Nanobody variants against a MerR family transcriptional regulator

The target is a MerR family transcriptional regulator from Actinomycetes: MSFYSPGETAEKSGFSIDTLRYYEKIGLLSDIARNAAGRRVFTDDDLAWLHMLRCLRETGMPIAEMLRFSELLRGGEETFKERVELLEAHDRRVEEQIAVLKTQQEHIQWKIGYYRKLT

The starting nanobody, numbered sequentially rather than by an antibody scheme, is: QLQLVESGGGLVQAGGSMRLSCAASRNIDSYIVGWHRQAPGKQRELVAKIDGSDAYYADSVKGRFTISRDNTKNTVYLQMNSLKVEDTAVYYCAARKVYFWDYYWGQGTQVTVSS

Folding the sequences together gives this model.
Amino acid sequence: MSFYSPGETAEKSGFSIDTLRYYEKIGLLSDIARNAAGRRVFTDDDLAWLHMLRCLRETGMPIAEMLRFSELLRGGEETFKERVELLEAHDRRVEEQIAVLKTQQEHIQWKIGYYRKLT
Amino acid sequence: QLQLVESGGGLVQAGGSMRLSCAASRNIDSYIVGWHRQAPGKQRELVAKIDGSDAYYADSVKGRFTISRDNTKNTVYLQMNSLKVEDTAVYYCAARKVYFWDYYWGQGTQVTVSS
Repeated sequence: MSFYSPGETAEKSGFSIDTLRYYEKIGLLSDIARNAAGRRVFTDDDLAWLHMLRCLRETGMPIAEMLRFSELLRGGEETFKERVELLEAHDRRVEEQIAVLKTQQEHIQWKIGYYRKLT
Repeated sequence: QLQLVESGGGLVQAGGSMRLSCAASRNIDSYIVGWHRQAPGKQRELVAKIDGSDAYYADSVKGRFTISRDNTKNTVYLQMNSLKVEDTAVYYCAARKVYFWDYYWGQGTQVTVSS
């Protein structure tokens, strides 16, 4: 098992140290271990969680919804249906974003073809 | 479904010892298992957790409490020594599978430390 300092965790996760502190403050990061000196130590499991949070944030999920998802995870099996509903709603929003980007990409591809004919 | 059942709580004099048990309904080899506690009017807090053979402790219990697991019995233990009145709380066993952040909670067991 690997253990990481806050600095190593920031580098590996792509979050700043300030963001990691903020996430801990608001409850997106919980139960972070401490070594004998009282300093935070992160595990590969914590990094996998941060990767999940980064995915949600970068696909446009608001912090309030990320917090709600985290709360649902802590609530046990009784919240499984609500978790699915939250993630399905987000998946649909992501799918809409992909469709828009594909249309915009087609316009770019047409322009590329146009200029290639002039060269 | 993973089910967790705590036992071993009760009344104990300050300075005394007590051992809590958390029995799981199935194999927990791949689970992170922790003890949390909630004193009246306080938020639930992590006391100790075990991930494989690596144990972690809250500062308030370090050196006094020991978490251990017996995977052949699907059971996690919390040995509590040198108990203080401040350790009075309901103690909950929690488990989640590594890389799955779904928590499973036991019902809790009361620990009361009298002066």

All structures and all shifts in binding described here are computed, not measured.

The first variant changes D to G at both position 51 in CDR2 and position 102 in CDR3, and the predicted result is a loss of binding relative to the starting design. Two acidic side chains go and both loops may become more flexible. Neither design can be placed reliably on the target, so contacts cannot explain the loss. The starting design is kept.

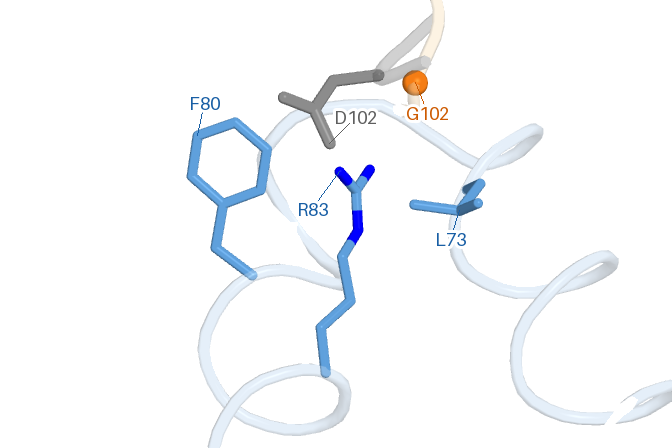
D to G at position 102 near target L73, F80 and R83, with the old side chain in gray, the new residue in orange and the target's residues in blue. These views use one predicted model apiece and draw its polar contacts as dashes; some don't hold up in repeat predictions, and the text doesn't count them.

With Y changed to E at position 103 in CDR3, the nanobody is expected to bind more weakly than the starting design. An aromatic ring gives way to a negative charge, but the binding geometry is uncertain both before and after. The change is dropped.

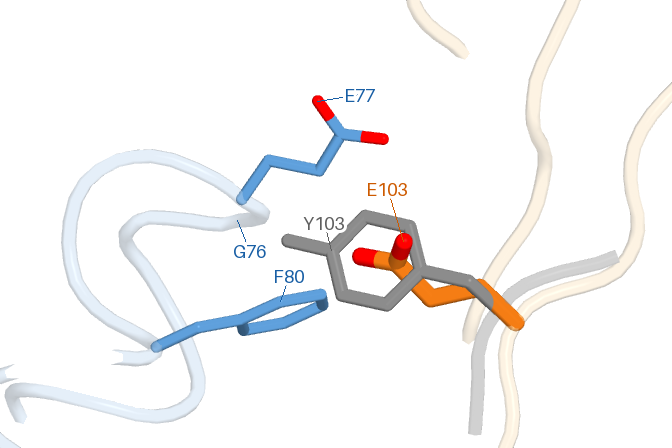
Y to E at position 103 near target G76, E77 and F80, with the old binder overlaid on the new pose.

Combining K to E at position 49 in CDR2 with D to G at position 102 is predicted to weaken binding. One change reverses a charge and the other removes one. With no dependable model of the complex their effects cannot be traced, and the starting design stays.

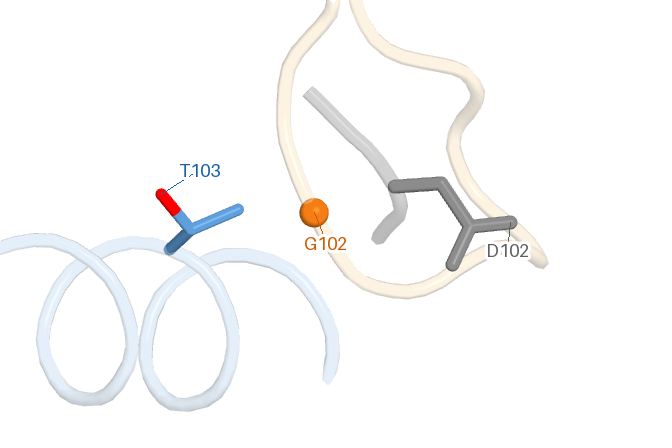
D to G at position 102 near target T103, with the old binder overlaid on the new pose.

In the variant with Y to W at position 56 in CDR2, the modelled interaction is weakened. Tryptophan is bulkier and lacks the hydroxyl of tyrosine, though the placement is too uncertain to show whether either matters. The starting design remains the best design so far.

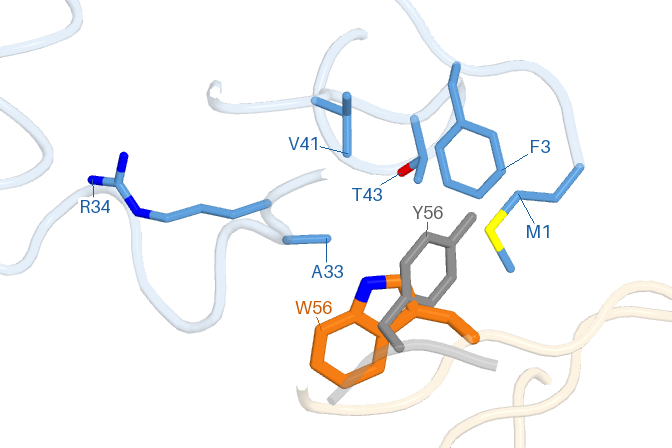
Y to W at position 56, with target F3, A33, R34 and V41.

With D to Y at position 51 and F to V at position 100 in CDR3, the predicted grip on the target tightens. The nanobody now takes up a well-defined position, with Y51 resting against target M1 and V100 just brushing target L73. A ring may suit the nonpolar methionine better than a carboxylate does, but the gain cannot be assigned to either change alone. Both are carried forward.

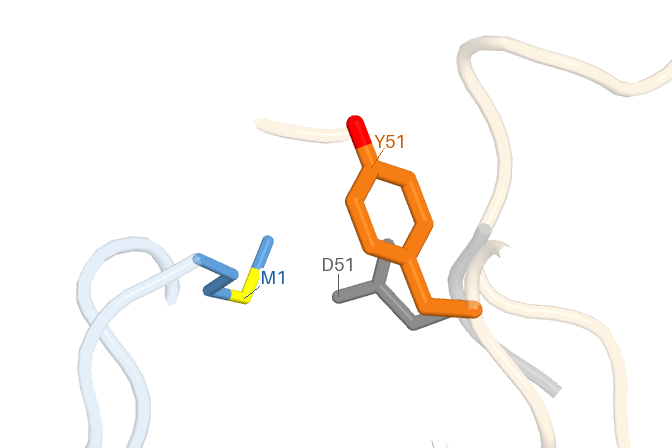
D to Y at position 51, beside target M1.

In the variant with Y to V at position 51, computed binding is far stronger than in the best design so far. Where tyrosine met only target M1, valine packs against both M1 and F3, which suggests that a compact nonpolar side chain fits this patch better. The gain comes even though binder H36 and W105 stop packing against target D31 and R74, respectively, and binder D59 loses a salt bridge to target R34. V51 is kept.

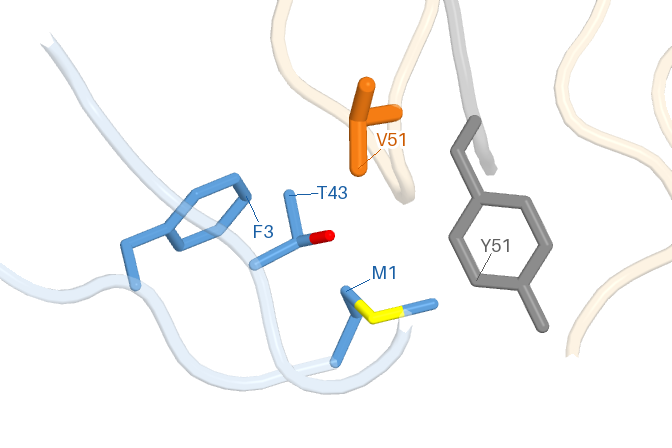
Y to V at position 51, with target M1, F3 and T43.

For Y to I at position 56 together with R to Y at position 96 in CDR3, the predicted result is a large loss relative to the best design so far. Beforehand, Y56 lies against target F3, A33 and V41, and R96 forms a salt bridge with target D45. The variant has no reliable placement. Removing the charge pair is a plausible cause, though isoleucine may contribute, and neither change is kept.

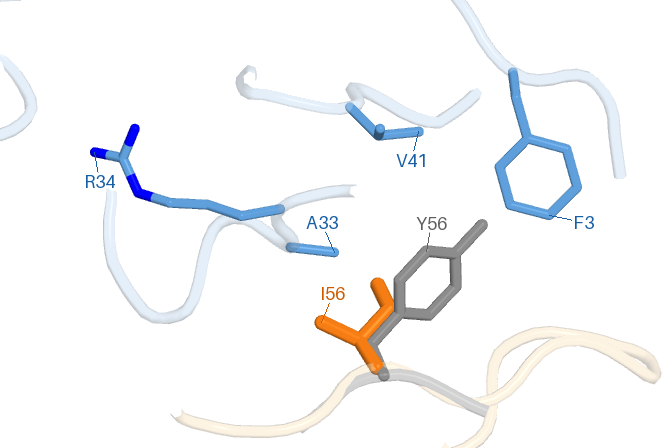
Y to I at position 56, overlaid on the earlier design's pose, with target F3, A33, R34 and V41.

Following K to I at position 49 and Y to W at position 56, the nanobody is expected to bind much more weakly. K49 donates a hydrogen bond to the backbone of target D31 and touches target A33. Isoleucine cannot make that bond, and tryptophan may crowd the space Y56 fills by target F3 and V41. The new complex is too uncertain to separate these possibilities, and both changes are dropped.

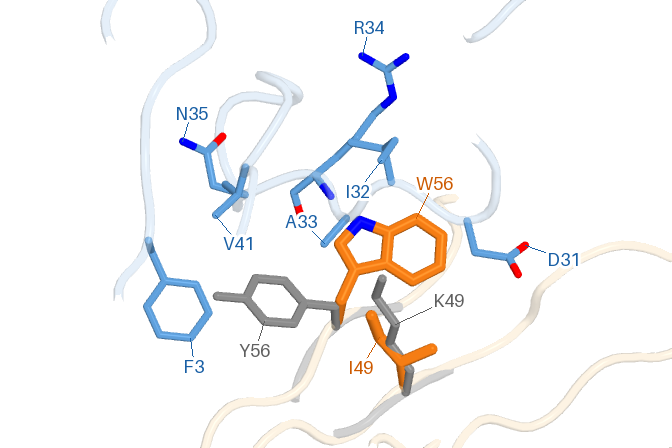
K to I at position 49 and Y to W at position 56, overlaid on the earlier design's pose, with target F3, D31, A33 and V41.

Changing W to F at position 101 in CDR3 is predicted to weaken binding sharply. W101 sits against the target's helical residues A48, W49 and M52 and hydrogen bonds to both the side chain and backbone of target D45. With phenylalanine, no clear binding position emerges. The smaller ring has less surface and no NH donor, so being aromatic is apparently not enough here. W101 stays.

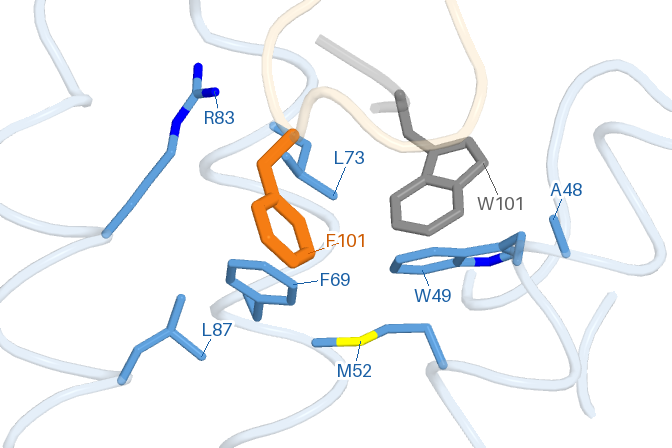
W to F at position 101, overlaid on the earlier design's pose, with target A48, W49 and M52.

In the variant with R to N at position 96 and D to E at position 102, the modelled interaction is greatly weakened. Both original residues form salt bridges, R96 with target D45 and D102 with target R83. Asparagine removes the first charge, while glutamate keeps the second on a longer side chain. Either could explain why the variant no longer docks convincingly, and it is set aside.

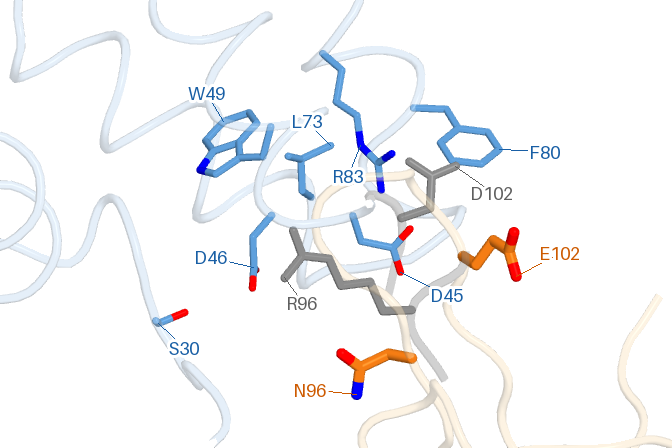
R to N at position 96 and D to E at position 102, with target D45, W49, F80 and R83.

With V to E at position 98 in CDR3, the predicted grip loosens considerably. Valine packs against target M1, whereas glutamate only grazes M1 and D45, probably putting like charges too close together. Binder H36 gains packing with target D31, but binder K49 and Y99 lose theirs with target A33 and D44, and W101 loses its hydrogen bond to the target D45 backbone. V98 is retained.

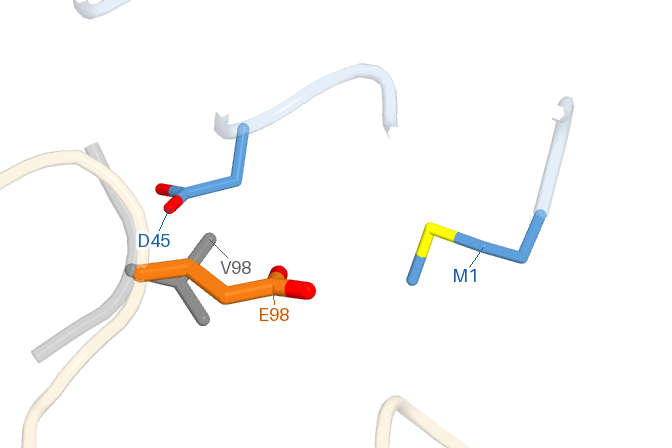
V to E at position 98, with target M1 and D45.

In the variant with D to Q at position 102, computed binding is far weaker than in the best design so far. Neutral glutamine cannot replace the salt bridge to target R83, and the nanobody's placement becomes uncertain. This single change points to a need for the charge of aspartate, its short reach, or both, in keeping with the paired variants that put G or E here. D102 stays.

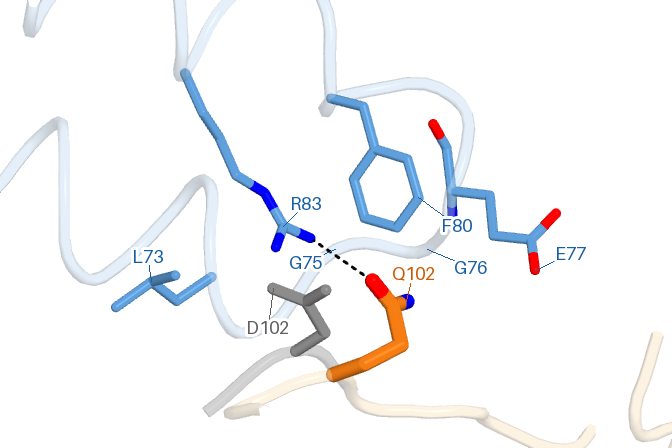
D to Q at position 102, with target L73, E77, F80 and R83.

For Y to L at position 56, the predicted result is a large gain over the best design so far. Leucine keeps the contacts with target F3 and V41 and trades A33 for R34 and N35. Binder K49 also lets go of target A33, but binder Y57 now makes a backbone-to-backbone hydrogen bond with target R34, and binder D59 lies against that arginine and regains its salt bridge. The smaller side chain seems to let this stretch of the nanobody settle closer to the target loop. L56 is carried forward.

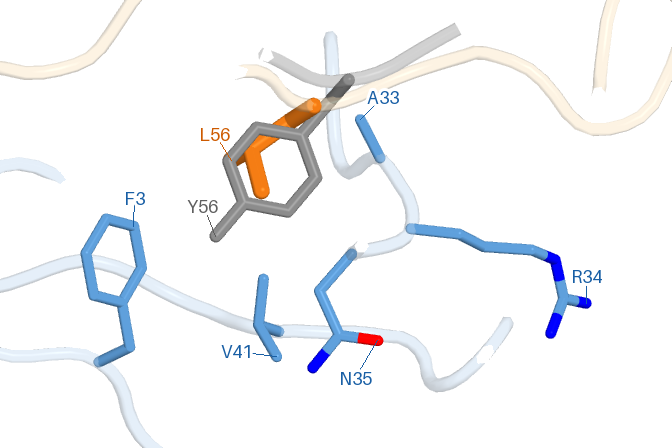
Y to L at position 56, with target F3, A33, R34, N35 and V41.

Following R to E at position 96 and V to L at position 98, the nanobody is expected to bind far more weakly. An acid replaces the salt-bridge partner of target D45, and the side chain that meets target M1 grows. Repulsion from D45 is a likely cause, but the variant has no trustworthy geometry and the effect of leucine is not isolated. Neither change is kept.

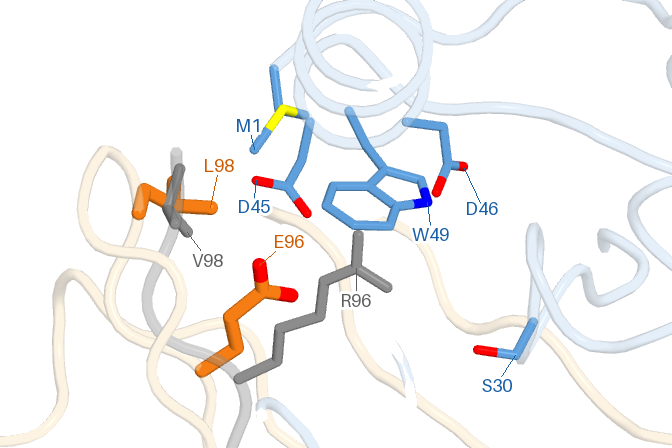
R to E at position 96 and V to L at position 98, overlaid on the earlier design's pose, with target M1, D45 and D46.

Pairing V to S at position 51 with Y to W at position 103 is predicted to weaken binding greatly. In the best design so far, V51 nestles among target M1, F3 and T43. Y103 lies against target L73 and R74, hydrogen bonds to target D31 and R74, and pairs its backbone with that of L73. Serine offers less nonpolar surface and tryptophan has no hydroxyl, so either site may suffer. The variant cannot be positioned with confidence and is dropped.

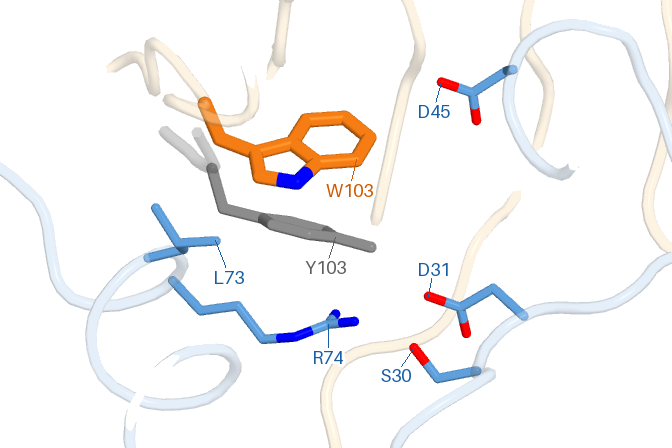
Y to W at position 103, with target D31, L73 and R74.

When Y to E at position 103 is made on the best design so far, the modelled interaction is much weakened. Of the tyrosine's hydrogen bonds and packing, only a glancing contact with target L73 remains, and the new charge may be unwelcome near target D31. Binder V98 also loses target M1. New packing by binder H36 against target D31, and by binder L46 and L56 against target A33, does not compensate. Y103 stays.

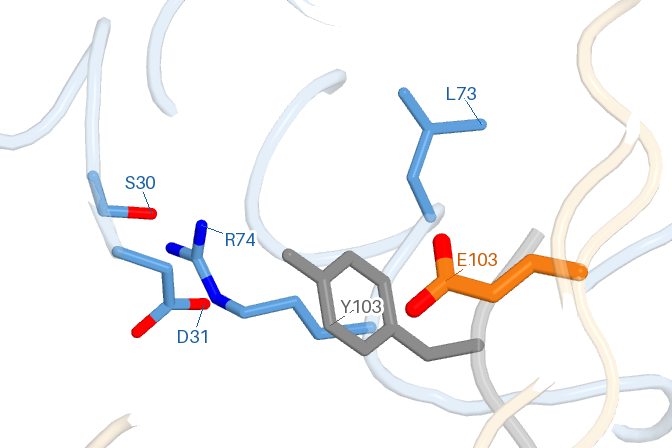
Y to E at position 103, with target S30, D31, L73 and R74.

With R to Y at position 96 and Y to R at position 104 in CDR3, the predicted grip loosens greatly. Y96 offers target D45 a hydrogen bond in place of a salt bridge, while R104 keeps the packing against target E77 and adds a salt bridge to it. The residues between them appear to shift. Binder W101 gains contacts with target L73 and R83 but loses its bond to the D45 backbone, D102 loses its bridge to target R83, and Y103 loses its backbone bond to target L73. The new charge pair seems not to offset this disruption, which cannot be pinned on either change alone. Both are dropped.

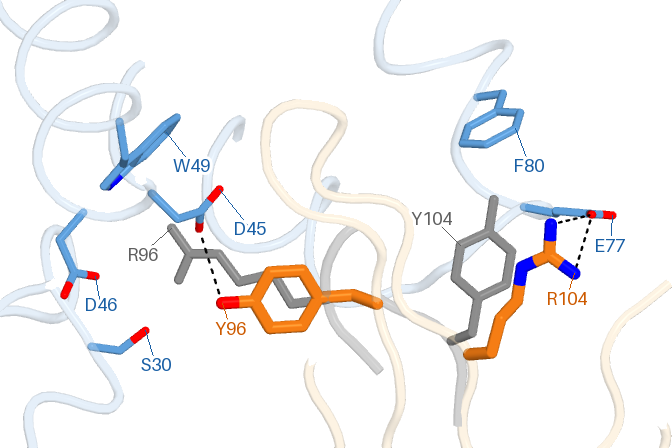
R to Y at position 96 and Y to R at position 104, with target D45, W49, E77 and F80.

The best design overall carries D to V at position 51, Y to L at position 56 and F to V at position 100. It has a confidently modelled interface and is predicted to bind far better than the starting design.

Its sequence is: QLQLVESGGGLVQAGGSMRLSCAASRNIDSYIVGWHRQAPGKQRELVAKIVGSDALYADSVKGRFTISRDNTKNTVYLQMNSLKVEDTAVYYCAARKVYVWDYYWGQGTQVTVSS

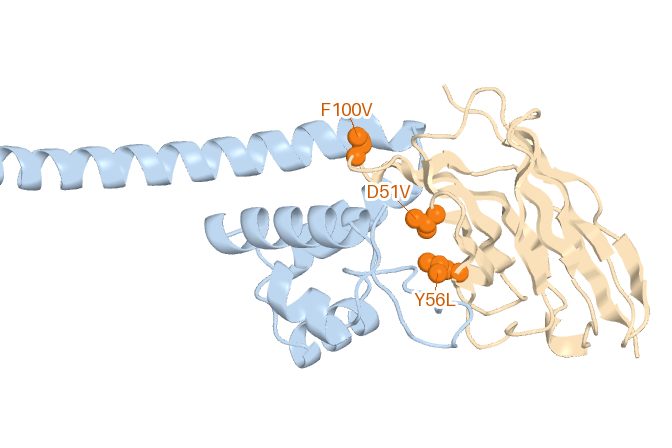
The whole final complex, with the target in pale blue, the binder in pale orange and the side chains that differ from the start as orange spheres.

Against this target, the predictions favor modestly sized aliphatic side chains in CDR2. Valine at position 51 covers target M1, F3 and T43, and leucine at position 56 meets target F3, R34, N35 and V41, each doing much better than tyrosine. Polar contacts flank them, from binder K49 to the target D31 backbone and from binder Y57 and D59 to target R34.

In CDR3, the predictions favor matched charges and aromatic residues that also form hydrogen bonds. D102 pairs with target R83 and R96 with target D45, although position 96 is only ever changed alongside another. W101 spans target D45, A48, W49 and M52, Y103 links target D31 with L73 and R74, and nonpolar V98 covers target M1. The separate value of V100 is unknown. The choices to avoid are bulky rings at positions 51 and 56, glutamate at 98 or 103, phenylalanine at 101, glutamine at 102 and, probably, any loss of the positive charge at 96.